# Recognizing a helical face of a methyl-accepting chemotaxis protein

A helix offers a binder little backbone to pair with, because its amides and carbonyls mostly bond to one another. Recognition depends instead on fitting among its side chains. On this methyl-accepting chemotaxis protein, small nonpolar patches lie between charged and polar groups, so a binder must cover the former without stranding the latter.

Target sequence: MASISRVKERAEEQSSAMSDDQQSAIRMLANDLHRLNQSVMKAVDAGVSVELVRSARHHSEGNWGDLMIPVIVTQSR

Starting antibody Fv: VH: EVKLEESGGGLVQAGGSMKLSCVASGFTFSDYYMNWVRQSPEKGLEWVAEIRSKSKGSATHYAESVKGRFSISRDDSRSTVYLQMNNLRAEDTGIYYCTRDDKKEAIPLAYWGQGTSVTVSS VL: DIVLTQSPASLAVSPGQRATISCRPSESLLFWIFNYLNWFQQKPGQPPKLLIYAAKKRASGVPARFTGSGSGTDFSLNIHPMEEDDIAMYFCQQDYSDSLTFGGGTKLEIK

This is the structural model for those sequences.
């Protein structure tokens, strides 16, 4: 496992090469993901199973990004 | 310029109620998260409650120590956030600050008012 | 709740020298490449003022002599060179959790 530190180092290098606007967008994306993860955990703690699945891909000017939706997995007994 | 002005503090007996207000200006109030943070010599700085922006459904969150006793609310037409405090205890004594977030950098407690003093007597 | 342990509780530093304040959370504040640790300065009779966010980023108007460092469970605030205007209480604060918490504070004085 080359490891968590190489993956982290590479992400940090890519982030520092970006413009201020790009860095701000990436920080906002990271923060939204962090809060989404917390919401998923709260849903699980409340007894709901959740999968996040790609619903679409946004494209603009040669760049792209995945858009996600939650899928509620009900447990039939 | 972001301005936050708290009011409504004072002396109250244990078990009593009090409502704090914070009037905001210099920004589009409905777009921002607001918080209450209190400070006492005994407990230091302690986050109390959050209310999210209008686009986030004005959702509320509370510190465990005040849950069920305190209620945060907002009136976007008056640019005002409130903290209704019920069943007050001596440990609720302190200076209560109103705060606003910074959306661009995702900083929850970026701007602070001067605070209003609350003293709960036994 | 995430407990933030600051040390020392009190620190006296001569002007021009370096002040270092430590903050150690009870769990990691790192998500991906971002740390959810902030530093505040509070002078007597004033509200806390944001100095550093995301462990290392200076807030607007904060002098370059304030630097944040660390990651995960070990963070520091450095003040160099120390100036008389820096006499204050300093607090770390985490926003990793939606239940926000503060460190106990460090009193910084002139020696």
């Amino acid at each position: 496992m080359a490891s968590i530190s190489r993956v982290k180092e590479r992400a940090e290098e890519q982030s520092s090469a970006m413009s201020d606007d790009q860095q701000s967008a990436i920080r906002m994306l990271a923060n939204d993901l962090h809060r989404l993860n917390q919401s998923v955990m709260k849903a699980v703690d409340a007894g709901v199973s959740v999968e996040l699945v790609r619903s679409a891909r946004h494209h603009s000017e040669g760049n792209w990004g995945d858009l996600m939706i939650p899928v509620i997995v009900t447990q039939s007994r | 310029e972001v301005k936050l002005e708290e009011s409504g503090g004072g002396l109250v007996q244990a078990g009593g109620s009090m409502k704090l207000s914070c009037v905001a200006s210099g920004f589009t109030f409905s777009d921002y998260y607001m918080n209450w943070v209190r400070q006492s010599p005994e407990k230091g700085l302690e986050w109390v409650a959050e209310i999210r922006s209008k686009s986030k459904g004005s959702a509320t969150h509370y510190a465990e120590s005040v849950k069920g006793r305190f209620s945060i609310s907002r009136d976007d037409s008056r640019s005002t956030v409130y903290l209704q405090m019920n069943n007050l205890r001596a440990e609720d004594t302190g200076i209560y600050y109103c705060t606003r977030d910074d959306k661009k950098e995702a900083i929850p407690l970026a701007y602070w008012g001067q605070g209003t003093s609350v003293t709960v007597s036994s | 709740d995430i407990v933030l342990t600051q040390s020392p509780a009190s620190l006296a530093v001569s002007p021009g020298q370096r002040a270092t304040i430590s903050c150690r959370p009870s769990e990691s504040l790192l998500f991906w490449i971002f740390n959810y640790l902030n530093w505040f300065q509070q002078k007597p009779g004033q509200p806390p003022k944001l100095l550093i966010y995301a462990a290392k980023k200076r807030a607007s108007g904060v002098p370059a002599r304030f630097t944040g460092s660390g990651s995960g469970t070990d963070f520091s605030l450095n003040i160099h060179p120390m100036e008389e205007d820096d006499i204050a209480m300093y607090f770390c604060q985490q926003d990793y959790s939606d239940s926000l918490t503060f460190g106990g504070g460090t009193k910084l004085e002139i020696k």

Numbering runs sequentially along each chain. All structures here are computed models, so every effect on binding is a prediction and not a measurement. Each round is compared with the baseline, the best design so far.

## The light-chain loops around target A30 and H34

Round 1 makes light-chain I33V/Y53L/Y96L, and predicted binding is sharply reduced. In the baseline, Y96 rests against target H34 while its backbone hydrogen-bonds to target H34, R35 and Q38. I33 contacts target A11 and E12, and Y53 only grazes target R27. The variant has no reliable pose. Leucine may be a poor stand-in for a flat ring against histidine, but its effect is not isolated.

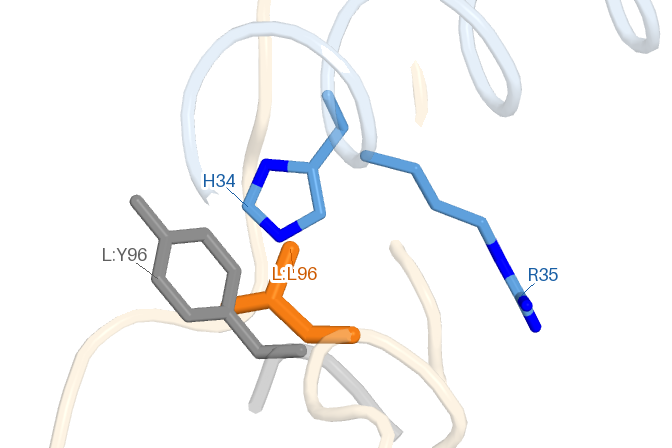
Light-chain Y96L near target H34 and R35, with the old side chain gray, the new one orange and target residues blue. Only one of the repeated predictions is pictured each time, with dashes for its possible hydrogen bonds; a bond that most other predictions lack is treated as absent in the text.

With heavy-chain A106V and light-chain A54S/Y96R in round 2, predicted binding is again greatly reduced. The baseline's A106 lies against target N31, and A54 skims target R27. No dependable pose emerges. Arginine at 96 would bring positive charge near target R35, and branched valine could crowd N31.

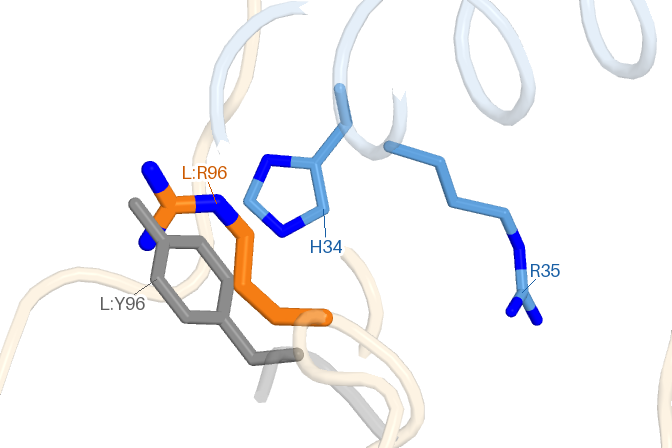
Light-chain Y96R beside target H34 and R35.

Round 3, light-chain F31Y/W32K/D95E, leaves predicted binding much reduced. Originally F31 covers target A30, L33 and H34, W32 covers target A11, I26 and A30, and the D95 backbone bonds to target R35. The variant cannot be placed with confidence. Charged lysine seems ill suited to the nonpolar patch under W32.

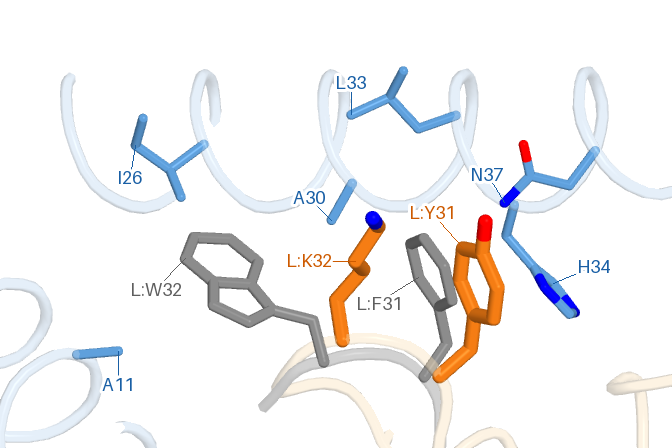
Light-chain F31Y/W32K laid onto the earlier pose, around target I26, A30, L33 and H34.

Heavy-chain P108G joins light-chain F31Y/Y36L in round 4, and predicted binding is heavily reduced, with no settled pose. Baseline Y36 lies against target N31 and H34 and hydrogen-bonds to N31, a bond that leucine's side chain cannot make. P108 has no lasting target contact, though glycine could loosen its loop.

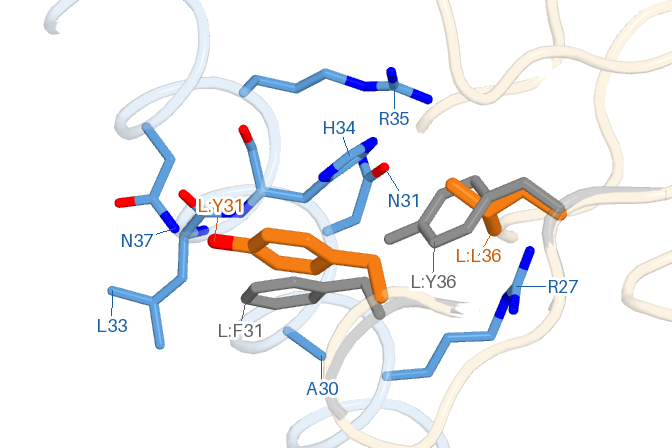
Light-chain F31Y/Y36L laid onto the earlier pose, near target N31, L33 and H34.

## The heavy-chain loop along target D20 to M28

In round 5, heavy-chain E105L with light-chain D95I/S97D gives reduced predicted binding. L105 keeps the backbone hydrogen bond to target R27 but adds no packing. I95 loses the bond to target R35, and position 97, formerly brushing target R35 and Q38, now brushes only Q38. Light-chain I33 gains target K8, while heavy-chain A106 loses target N31. The losses presumably outweigh the gain, and the starting design remains the baseline.

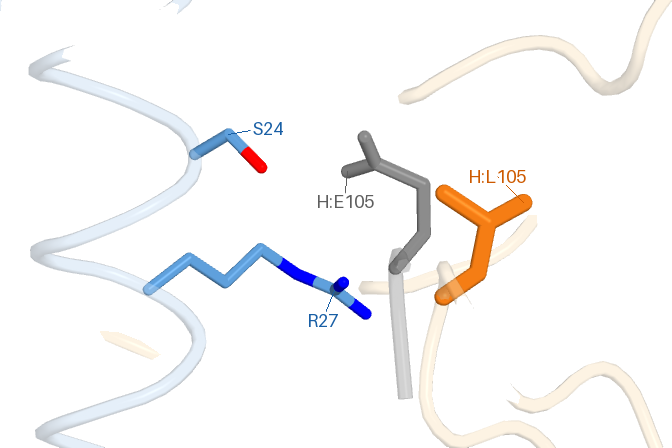
Heavy-chain E105L beside target S24 and R27.

Round 6 combines heavy-chain E105W with light-chain K56T/S99P, and predicted binding is improved. Where glutamate offered only the backbone bond to target R27, tryptophan keeps that bond and spreads across target D20, Q23 and S24. Neither light-chain position holds a target contact before or after, and the salt bridge from light-chain D98 to target K42 disappears. The broad indole is the likeliest source of the gain, although it is not tested alone. All three replacements enter the baseline.

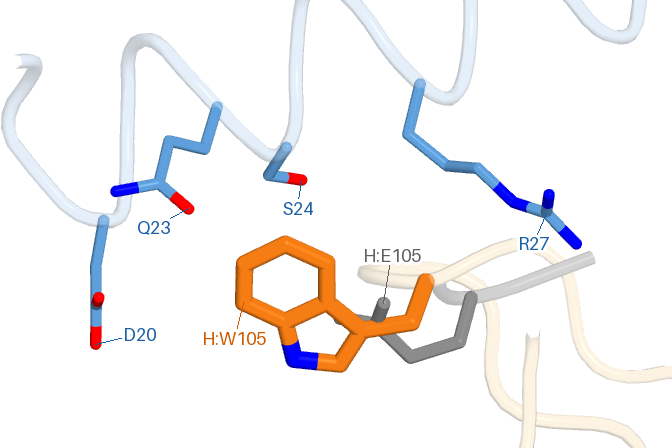
Heavy-chain E105W with target D20, Q23, S24 and R27.

Heavy-chain K56H/K103Q and light-chain K57E make up round 7, where predicted binding is improved. Q103 grazes target M28 just as lysine did, and the other two positions stay clear of the target, so their contacts do not explain the result. The replacements are carried forward. In this new baseline, heavy-chain K104 forms a salt bridge with target D20, W105 also lies against target R27, and A106 nestles among target R27, M28 and N31.

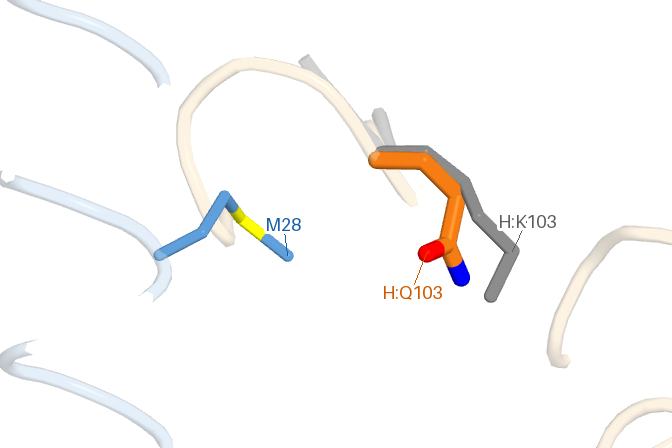
Heavy-chain K103Q next to target M28.

## Where both chains meet target R27 and N31

Predicted binding is strongly reduced by heavy-chain W105Y with light-chain F34W/Y96T in round 8, and no trustworthy pose remains. Tyrosine offers less surface than W105 for the stretch from target D20 to R27. Tryptophan may overfill the place of F34 against target R27 and A30, and threonine removes the ring from target H34.

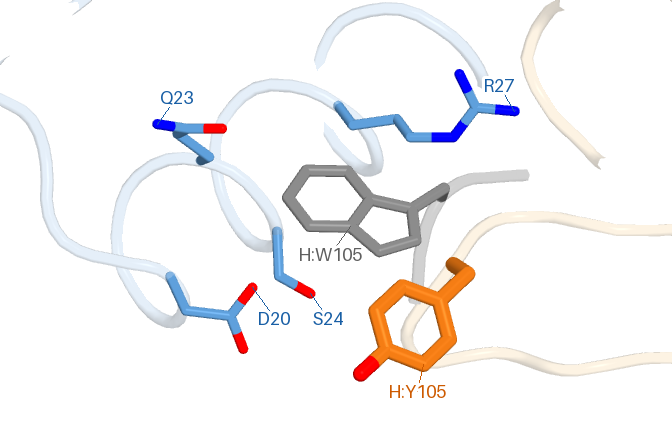
Heavy-chain W105Y with target D20, Q23, S24 and R27.

Round 9 pairs heavy-chain A106Q with light-chain F31Y/W32M, and predicted binding is greatly reduced. Y31 keeps the phenylalanine's packing and adds a hydrogen bond to target N37, while Q106 gains one to target N31. However, Q106 loses its packing and backbone bond to target R27, and M32 keeps target A30 but gives up I26. Heavy-chain W105 also stops packing against R27, and light-chain Y36 loses its bond to N31. New hydrogen bonds apparently cannot pay for a disturbed fit.

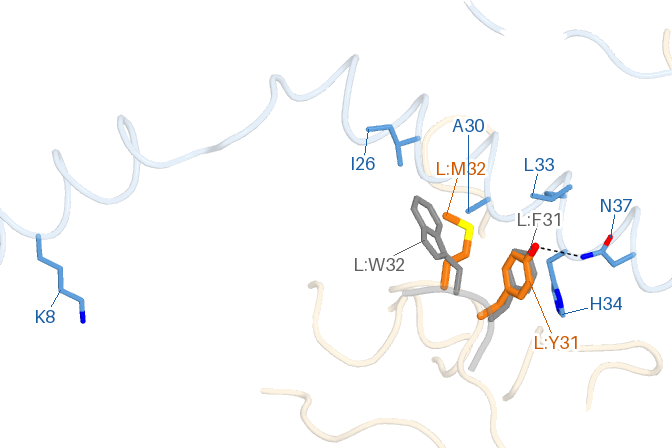
Light-chain F31Y/W32M near target I26, A30, H34 and N37.

For heavy-chain A106R with light-chain F34L/Y36G in round 10, predicted binding is severely reduced. R106 forms a salt bridge with target D32 but leaves target R27. L34 trades R27 for target N31, and G36 retains none of the tyrosine's contacts with target R27, N31 and H34. The pose shifts, parting heavy-chain K104 from target D20 and light-chain W32 from target I26. A small residue at 106 and rings at 34 and 36 probably set the binder's position together.

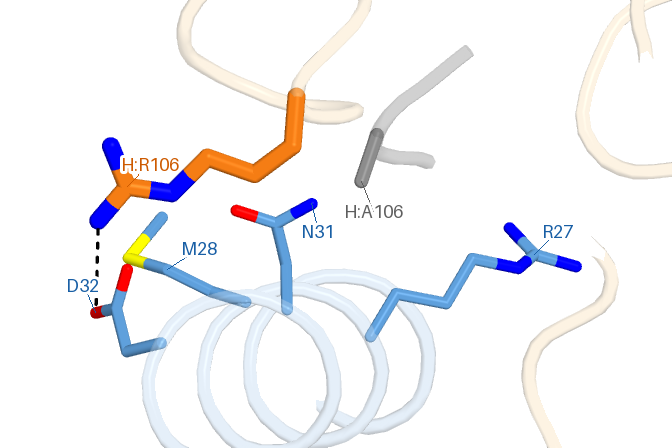
Heavy-chain A106R among target R27, M28, N31 and D32.

## The span from target D20 to Q38

Round 11 brings heavy-chain D102S/W105E and light-chain Y36L, and predicted binding is far reduced, without a credible pose. D102 has no persistent target contact to lose. Restoring glutamate at 105 removes the indole and puts an acid near target D20, yet the starting design docks with that glutamate. The collapse may therefore also involve losing the Y36 ring and hydroxyl at target N31.

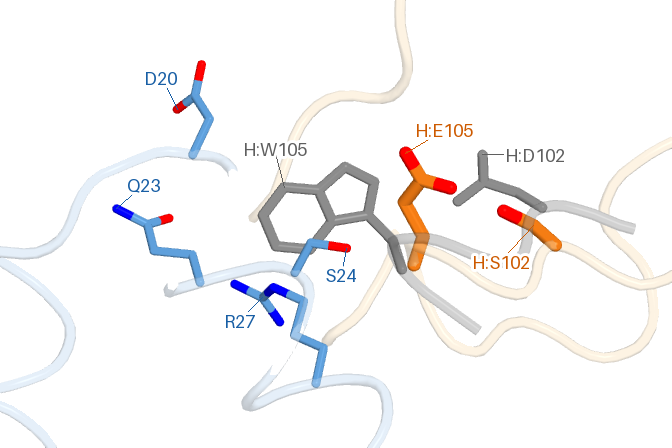
Heavy-chain D102S/W105E, shown with target D20, Q23, S24 and R27.

Heavy-chain K104V and light-chain Y36H/Y96N, in round 12, leave predicted binding steeply reduced and the pose unresolved. Baseline K104 pairs with target D20 and both touches and backbone-bonds to target S24; valine cannot supply the charge. Histidine and asparagine can hydrogen-bond, but probably lack the reach and surface of the two tyrosines around target N31 and H34.

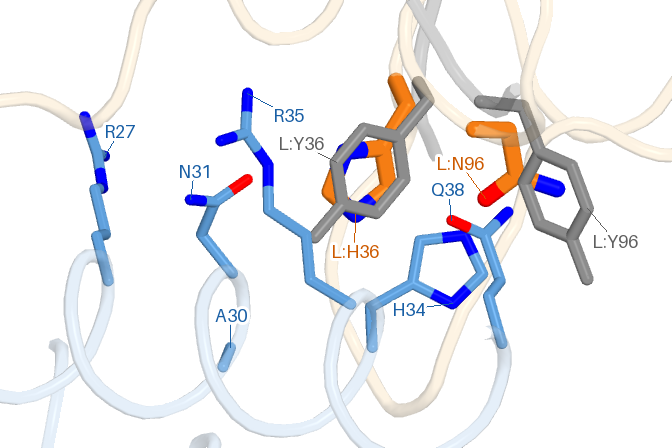
Light-chain Y36H/Y96N near target N31, H34, R35 and Q38.

In round 13, heavy-chain W105G with light-chain L30I/W32F, predicted binding is drastically reduced. G105 holds no target contact, not even the backbone bond to target R27, and neighboring K104 loses target D20 and S24. F32 touches target A11 instead of I26 and A30, while position 30 remains out of contact. The paired losses suggest that the side chain at 105 helps seat this stretch of loop.

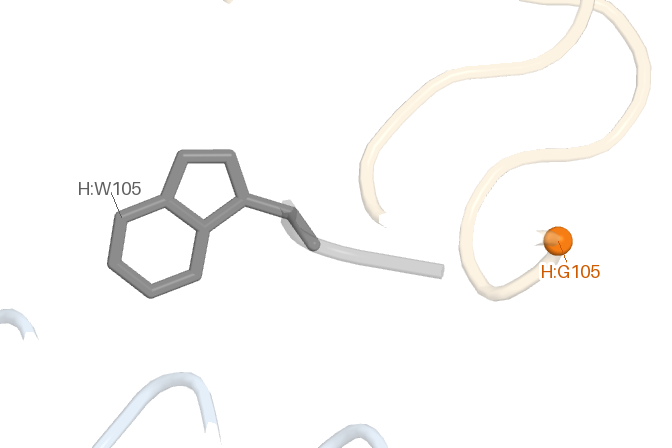
Heavy-chain W105G, with the old binder laid onto the new pose and no target residue close enough to draw.

Light-chain F31V/Y96T/S97H follows in round 14, with predicted binding much reduced and no convincing pose. The baseline's F31 and Y96 both lean on target H34, whereas S97 merely skirts target R35 and Q38. Short, branched side chains would probably leave H34 uncovered. Although Y96 hydrogen-bonds through its backbone, its ring may be what holds that backbone in place.

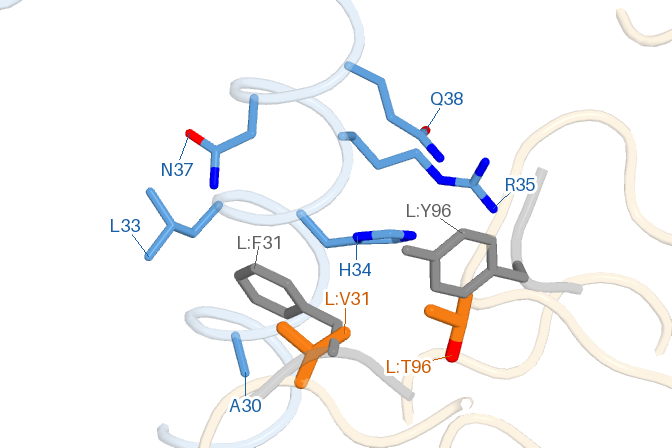
Light-chain F31V/Y96T around target A30, L33, H34 and R35.

Round 15 makes light-chain I33L/F34S/Y36E, and predicted binding is sharply reduced. In the baseline, I33 touches target E12, while F34 and Y36 together cover target R27, A30, N31 and H34. The variant finds no reliable pose. Glutamate might seem a partner for R27, but removing both rings likely costs more than that charge could return.

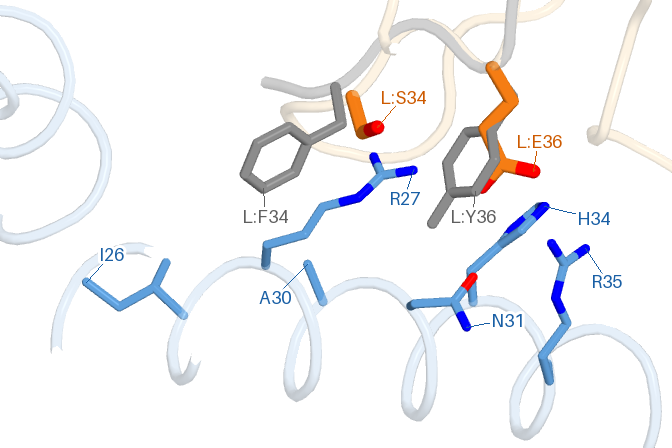
Light-chain F34S/Y36E laid onto the earlier pose, near target R27, A30, N31 and H34.

## What the helical face asks of a binder

The best design is the round 7 baseline, carrying heavy-chain K56H/K103Q/E105W and light-chain K56T/K57E/S99P. Its predicted binding is greatly improved over the start, and its modeled interface is moderately confident.

Final sequence: VH: EVKLEESGGGLVQAGGSMKLSCVASGFTFSDYYMNWVRQSPEKGLEWVAEIRSKSHGSATHYAESVKGRFSISRDDSRSTVYLQMNNLRAEDTGIYYCTRDDQKWAIPLAYWGQGTSVTVSS VL: DIVLTQSPASLAVSPGQRATISCRPSESLLFWIFNYLNWFQQKPGQPPKLLIYAATERASGVPARFTGSGSGTDFSLNIHPMEEDDIAMYFCQQDYSDPLTFGGGTKLEIK

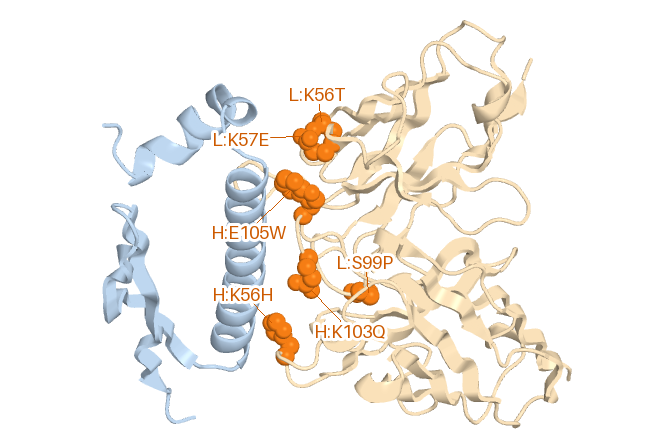
The whole final complex, with the target pale blue, the binder pale orange and side chains that differ from the start as orange spheres.

Because replacements come in groups, preferences at single positions are inferences. On the heavy chain, the predictions favor a positive K104 facing target D20, a broad W105 lying from target D20 to R27, and a small A106 fitting against target R27, M28 and N31.

On the light chain, they favor keeping the aromatic cluster: F31 over target A30, L33 and H34, W32 over target I26 and A30, and F34 over target R27 and A30. Y36 supplies both a ring and a hydrogen bond at target N31. Y96 covers target H34, and its backbone, with that of D95, secures the end of the site around target R35.

The predictions disfavor shrinking or charging these rings, enlarging heavy-chain 106, and buying a new hydrogen bond or salt bridge at the cost of close packing along the helix.